A tyrosine on one strand, offering both an aromatic face and a hydrogen-bonding hydroxyl, is the most distinctive residue of this site on the Lcl C-terminal domain-containing protein from Acinetobacter. The binder is a 113-residue nanobody. All structures and outcomes here are computed predictions, with nothing measured at the bench.

Target sequence: MKASYNALLITVMSTLLAHTTYAQTCNSQIKKVVPDTRYQIVEGSNGSEVKDIKTGLIWQRCSVGQMWANNQCYGTPQSYTWSEALQKTKALGNSYRLPNVKELQTLVEEACISPAINETIFPTTAINDYWSSSPKTSDNRYAWSVNFEEGTVNSDSIYYKTAKKFNVRAVRNSN

Starting nanobody: DVQLVESGGGLVQPGGSLRLSCAASESIFSGNPMAWYRQGPGEQRELVAVILPTGIAAYADSVKGRFTISRDNAKNMVYLLMSNLRPEDTAVYYCNRNDKEPWGQGTQVTVSS

This is the structural model for those sequences.
Amino acid sequence: MKASYNALLITVMSTLLAHTTYAQTCNSQIKKVVPDTRYQIVEGSNGSEVKDIKTGLIWQRCSVGQMWANNQCYGTPQSYTWSEALQKTKALGNSYRLPNVKELQTLVEEACISPAINETIFPTTAINDYWSSSPKTSDNRYAWSVNFEEGTVNSDSIYYKTAKKFNVRAVRNSN
Amino acid sequence: DVQLVESGGGLVQPGGSLRLSCAASESIFSGNPMAWYRQGPGEQRELVAVILPTGIAAYADSVKGRFTISRDNAKNMVYLLMSNLRPEDTAVYYCNRNDKEPWGQGTQVTVSS
């Protein structure tokens, strides 16, 4: 009965895909670095901001270009040149800014890829490079990024500021 | 095949008001979040407002208190009421299903200084 086998496969795929607004893959043998318990919802933010309790930094849960509503991020994460990223984060007000590379790295979930981030806390994070405010020390035409496909930062994580458009996540210090 | 049609744009003085309309096919509109985007000269297209099928809405900070998004689920219509318009609101305005194809031609809003 060919129809019953196909219906069973669809049902199994449907239950497995209950998690699948995301293509994320996590290795259960690796202890999570940034579990849900690392983050506290900021009072008065309607759930749109979280405080990282280890760093004291406050993060927007949506990427810049998206809009927080109904516990989700709507729209597509928008890409910017480095100078646009600085401007867009400053324009958010409330002392929001582009994170430096060390701050941005604190979001990386080493147990996961595609994206390498806590997707419960930061839904719809782009599987792409995100700009940091950190320039290359030896040549300030370049700046560091973090790619959230795997979350690694190495010598290949430096890009020409005017040639690339990357995604942006805003950060602020706690008050 | 035209599946999104924006209208209601025009030339308006600062402080003025306009009401934009968007007619969407049922396949785009029904059960989906709908949004208004805008694209100024030399700018990327940016999200201005979103409205869920339930009527829950959210706005960009630059337009909060001045713009109101609404929807008519029976007519597959989305609206953007713009008041207290400023020169920086000058753009082509598009409605869309959460940044997905297809896109309409948009409607031009020009706020004269």

Numbering runs sequentially along each chain and follows no antibody scheme. In the starting model, the target's tyrosine, Tyr74, lies against binder residues Pro33 (CDR1), Val50 and Leu52 (CDR2), and Asn98 (CDR3). Target Met67 meets the binder's Leu47, Val50 and Ala58. Binder Gln44, Arg45, Asn98 and Asp99 form hydrogen bonds with the target loop running from Gly75 to Ser79. Each mutant is compared with the parent sequence, the best design up to that point.

## Mutant 1

With p.Leu52Arg and p.Tyr59Leu, both in CDR2, the design ranks far worse. In the parent, Leu52 rests against target Asn70 and Tyr74, while Tyr59 only grazes Met67. The mutant cannot be placed reliably on the target, so its contacts are unknown. A long, charged arginine may be a poor substitute for a nonpolar group beside the tyrosine ring, although the two mutations are not separated.

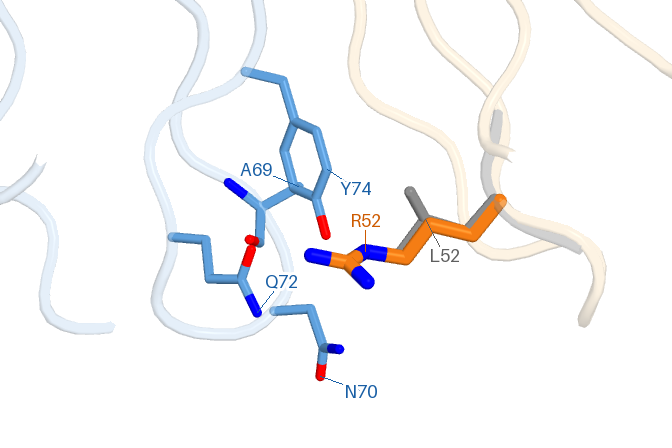
The p.Leu52Arg variant laid onto the earlier pose near Ala69, Asn70, Gln72 and Tyr74, with the old side chain gray, the new one orange and target residues blue. Throughout, dashed lines are the polar contacts of just the one model drawn; the text counts only contacts that most of the models share.

## Mutant 2

The pairing of p.Leu52Phe and p.Tyr59Ile ranks better and becomes the parent sequence. Phe52 keeps leucine's contact with target Asn70 and adds Ala69 and Gln72, while giving up Tyr74. Ile59, like the tyrosine before it, just brushes Met67. Elsewhere, binder Ala35 and Leu47 settle against Tyr74 and Ile56 meets Asn70, but Asn98 loses its hydrogen bond to the Gly75 backbone. The broad phenyl ring plausibly covers more of the target's turn, though a contribution from Ile59 cannot be excluded.

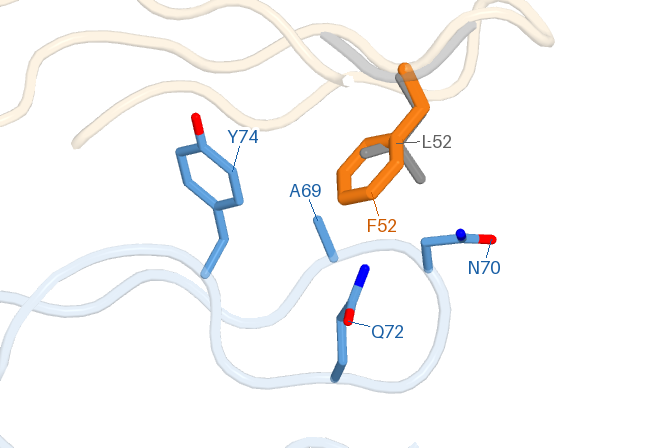
The p.Leu52Phe mutation beside target Ala69, Asn70, Gln72 and Tyr74, with the old binder laid onto the new pose.

## Mutant 3

Introducing p.Phe52His and p.Ile56Arg into CDR2 gives a mutant that ranks far worse. No dependable complex emerges. Both original side chains lie against target Asn70, with Phe52 also covering Ala69 and Gln72. A smaller polar ring and a charged neighbor may remove too much nonpolar surface from this patch.

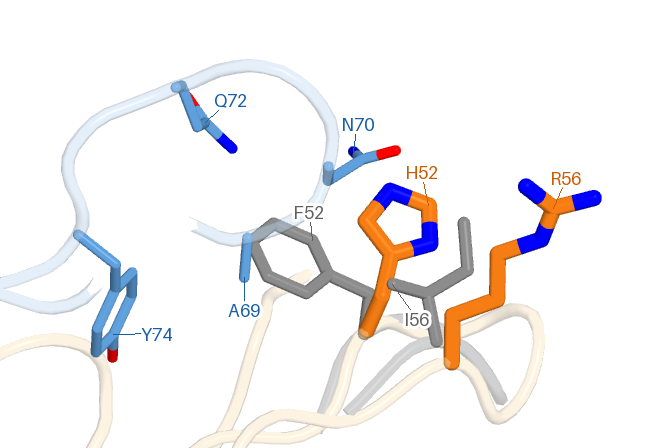
The p.Phe52His and p.Ile56Arg variant laid onto the earlier pose, with target Ala69, Asn70, Gln72 and Tyr74.

## Mutant 4

On its own, p.Val50Ile ranks far worse. The parent's Val50 touches both Met67 and Tyr74 of the target, whereas the mutant has no trustworthy binding pose. Isoleucine is similarly hydrophobic and only one carbon larger, which suggests that this space has very little room to spare.

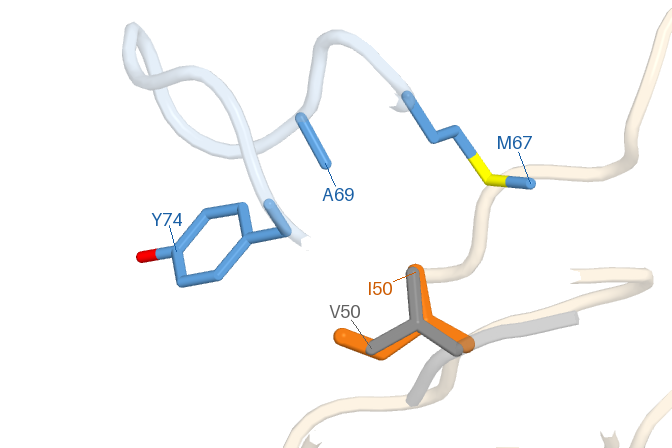
The p.Val50Ile mutation near target Met67, Ala69 and Tyr74.

## Mutant 5

Combining p.Ala35Ser in CDR1 with p.Val50Ile also ranks far worse, again without a credible pose. Serine adds a hydroxyl where binder Ala35 presents a methyl group to target Tyr74. Since Ile50 alone already causes a large drop, the result shows only that Ser35 does not rescue it.

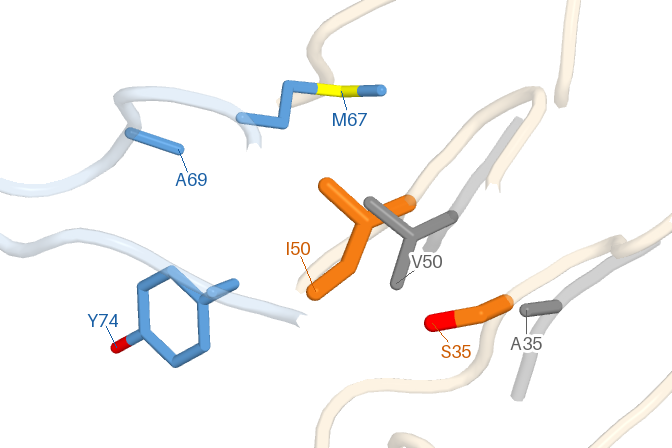
The p.Val50Ile and p.Ala35Ser mutations with target Met67, Ala69 and Tyr74.

## Mutant 6

The single mutation p.Val50Tyr ranks far worse. Valine's contacts with target Met67 and Tyr74 give way to an uncertain placement of the binder. An aromatic ring could in principle stack with Tyr74, but a space that seems too tight for isoleucine is unlikely to admit one.

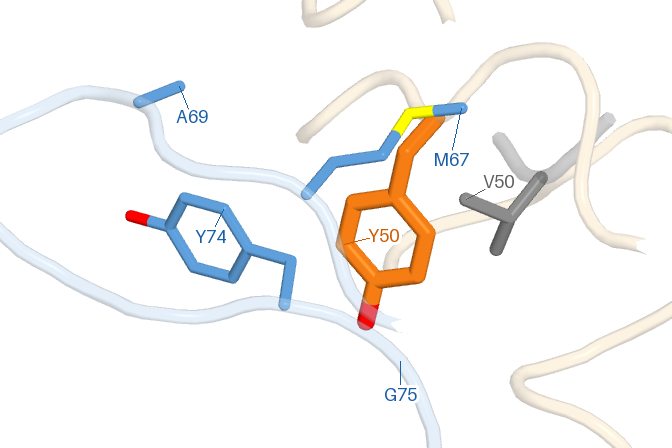
The p.Val50Tyr mutation near target Met67, Ala69, Tyr74 and Gly75.

## Mutant 7

Together, p.Val50Tyr and p.Phe52Gln rank far worse, and the model finds no convincing arrangement. Glutamine trades the ring that covers target Ala69, Asn70 and Gln72 for a flexible amide. Its own effect is unreadable here, because Tyr50 is enough to produce this outcome.

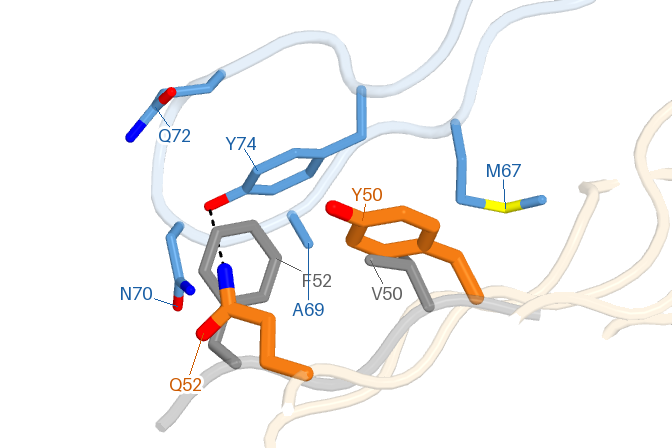
The p.Phe52Gln and p.Val50Tyr mutations with target Met67, Ala69, Asn70, Gln72 and Tyr74.

## Mutant 8

A lone CDR2 mutation, p.Thr54Asn, ranks better and is carried forward. Thr54 has no consistent contact with the target, and Asn54 only skims Asn70. Binder Val50 meanwhile loses its contact with Met67. These contacts do not explain the gain. Asparagine often suits tight turns, so an effect on loop shape is one possibility.

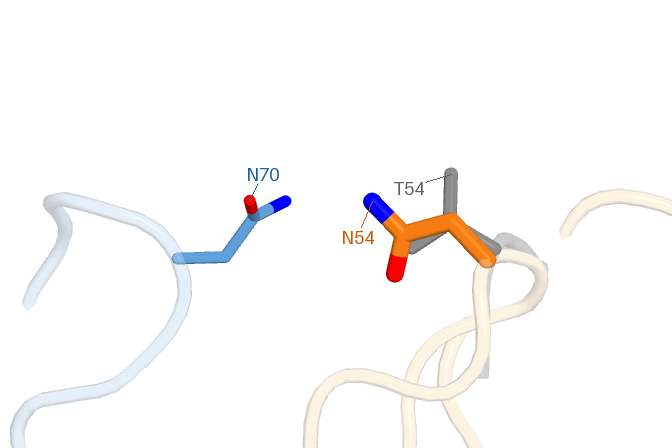
The p.Thr54Asn mutation beside target Asn70.

## Mutant 9

The mutant carrying p.Pro33Ser in CDR1 and p.Asn96Tyr in CDR3 ranks far worse. Ser33 still lies against target Tyr74, as proline does. Tyr96 makes no lasting target contact, losing asparagine's light touch on Tyr74, and binder Asp99 no longer hydrogen-bonds to Thr76. Either the loss of proline's rigidity or the added bulk at position 96 could unsettle the loops.

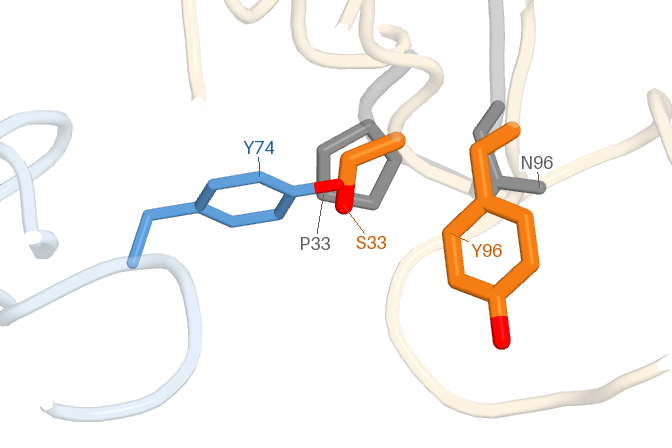
The p.Pro33Ser and p.Asn96Tyr mutations around target Tyr74.

## Mutant 10

When p.Val50Tyr is joined by p.Ile59Met, the design ranks far worse and cannot be positioned with confidence. In the current parent, Val50 sits against target Tyr74 and Ile59 is at the fringe of Met67. Crowding at position 50 is again the likely cause, leaving little to learn about Met59.

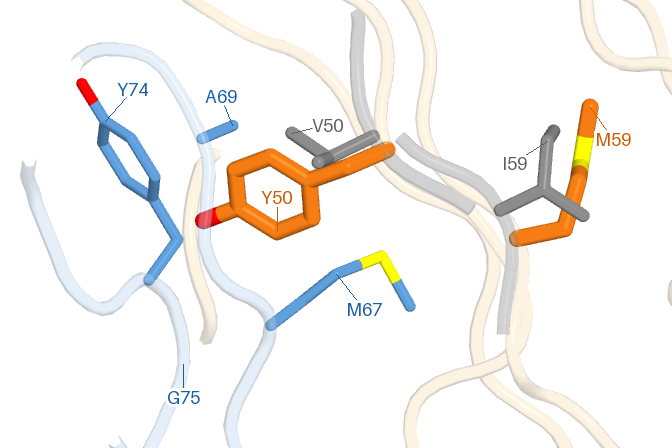
The p.Val50Tyr and p.Ile59Met mutations with target Met67, Ala69, Tyr74 and Gly75.

## Mutant 11

By itself, p.Pro33Met ranks far worse. Proline sets a compact ring against target Tyr74, while the methionine mutant yields no reliable complex. Hydrophobicity alone therefore seems insufficient, and proline's shape or its restraint on the CDR1 backbone may be what matters.

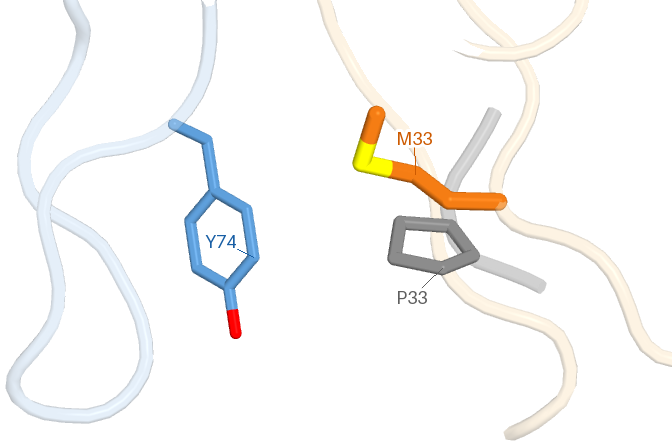
The p.Pro33Met mutation next to target Tyr74.

## Mutant 12

The combination of p.Pro33Phe and p.Asp99Asn ranks far worse, with the binding pose unresolved. It replaces the proline on target Tyr74 and neutralizes the CDR3 aspartate that hydrogen-bonds to Thr76. Asparagine can still form such bonds, though generally weaker ones. Loss of proline fits the other results at position 33, but neither mutation is isolated.

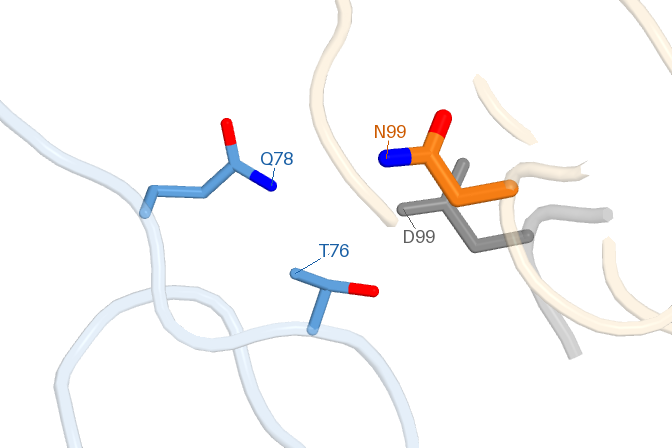
The p.Asp99Asn mutation near target Thr76 and Gln78.

## Mutant 13

With p.Pro53Ser in CDR2 and p.Asn98Asp in CDR3, the design ranks better and becomes the parent sequence. Neither proline nor serine at position 53 holds a contact with the target. Asp98 retains the hydrogen bond that the Asn98 backbone makes to target Tyr74 and adds another to the same residue. Binder Phe52 now reaches Tyr74 as well. A carboxylate is a good acceptor for a tyrosine hydroxyl, which may account for the gain, but Ser53 could also help by letting CDR2 adjust.

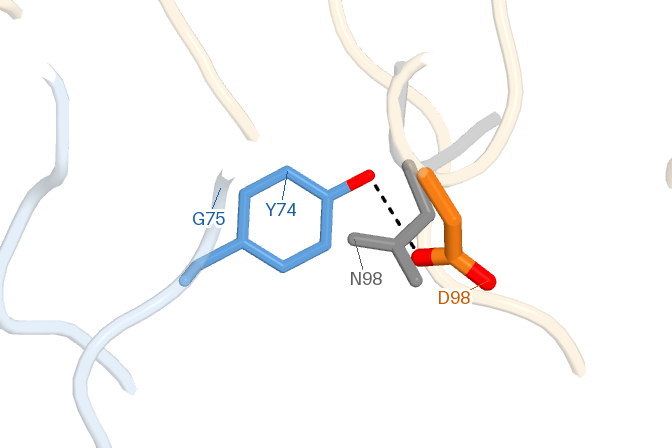
The p.Asn98Asp mutation with target Tyr74 and Gly75.

## Mutant 14

Substituting p.Phe52Ser and p.Asp98Phe produces a design that ranks far worse. No well-supported pose remains. Serine is too small to cover target Ala69, Asn70, Gln72 and Tyr74 as Phe52 does, and a phenylalanine side chain at position 98 cannot hydrogen-bond to Tyr74. Either loss could be responsible.

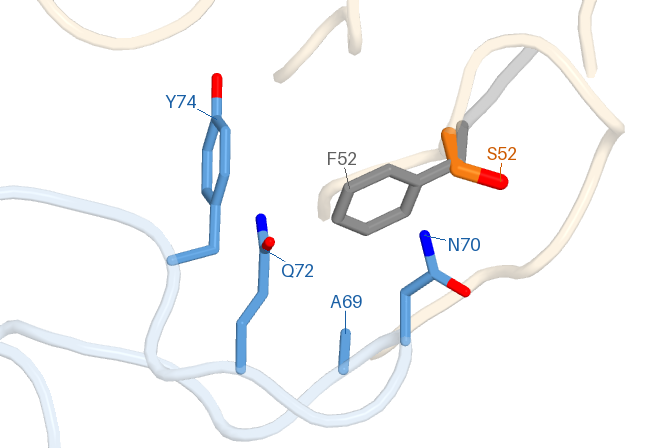
The p.Phe52Ser variant laid onto the earlier pose, with target Ala69, Asn70, Gln72 and Tyr74.

## Mutant 15

The pair p.Phe52Tyr and p.Asp98Ser ranks far worse, and its placement is likewise uncertain. Tyrosine keeps the ring at position 52 but adds a hydroxyl that may not fit against the target's turn. Serine is shorter than Asp98 and uncharged, so it may miss the added hydrogen bond to target Tyr74. The two effects cannot be told apart.

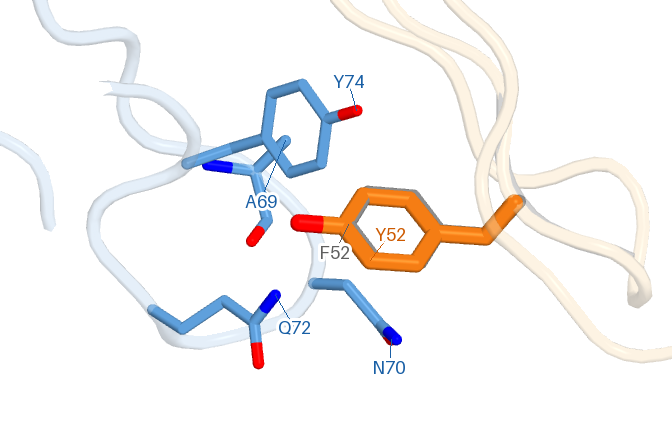
The p.Phe52Tyr variant laid onto the earlier pose, with target Ala69, Asn70, Gln72 and Tyr74.

## Overall result

Mutant 13 is the best design, carrying p.Leu52Phe, p.Pro53Ser, p.Thr54Asn, p.Tyr59Ile and p.Asn98Asp. It ranks far better than the starting nanobody, and its predicted interface is of moderate confidence.

Final sequence: DVQLVESGGGLVQPGGSLRLSCAASESIFSGNPMAWYRQGPGEQRELVAVIFSNGIAAIADSVKGRFTISRDNAKNMVYLLMSNLRPEDTAVYYCNRDDKEPWGQGTQVTVSS

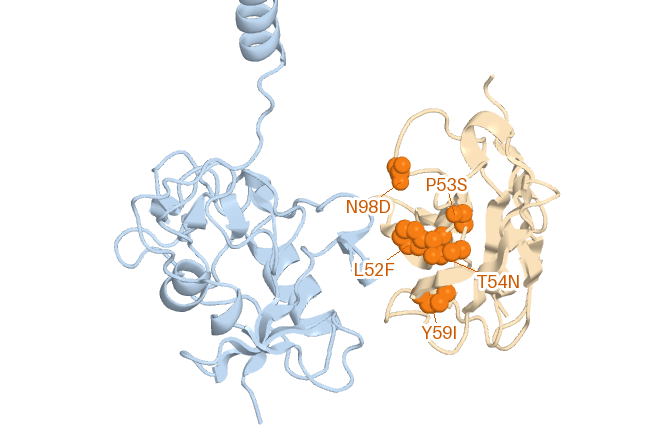
The whole final complex, with the target pale blue, the binder pale orange and side chains that differ from the start as orange spheres.

## What the target wants

The predictions favor a close, largely nonpolar enclosure of target Tyr74, formed by binder Pro33, Ala35, Leu47, Val50 and Phe52, with Asp98 supplying hydrogen bonds. Leu47, Val50 and Ala58 cover target Met67, while Phe52 and Ile56 lie along the turn around Asn70. Binder Gln44, Arg45 and Asp99 hydrogen-bond to target Ser79, Gln78 and Thr76, respectively. Asparagine is preferred to threonine at position 54, for reasons that remain unclear.

The clearest changes to avoid are enlarging Val50, even by one carbon, and replacing Pro33. The predictions also lean toward a plain phenyl ring at position 52 over polar or charged groups, and toward aspartate at position 98, although every test at those two positions includes a second mutation.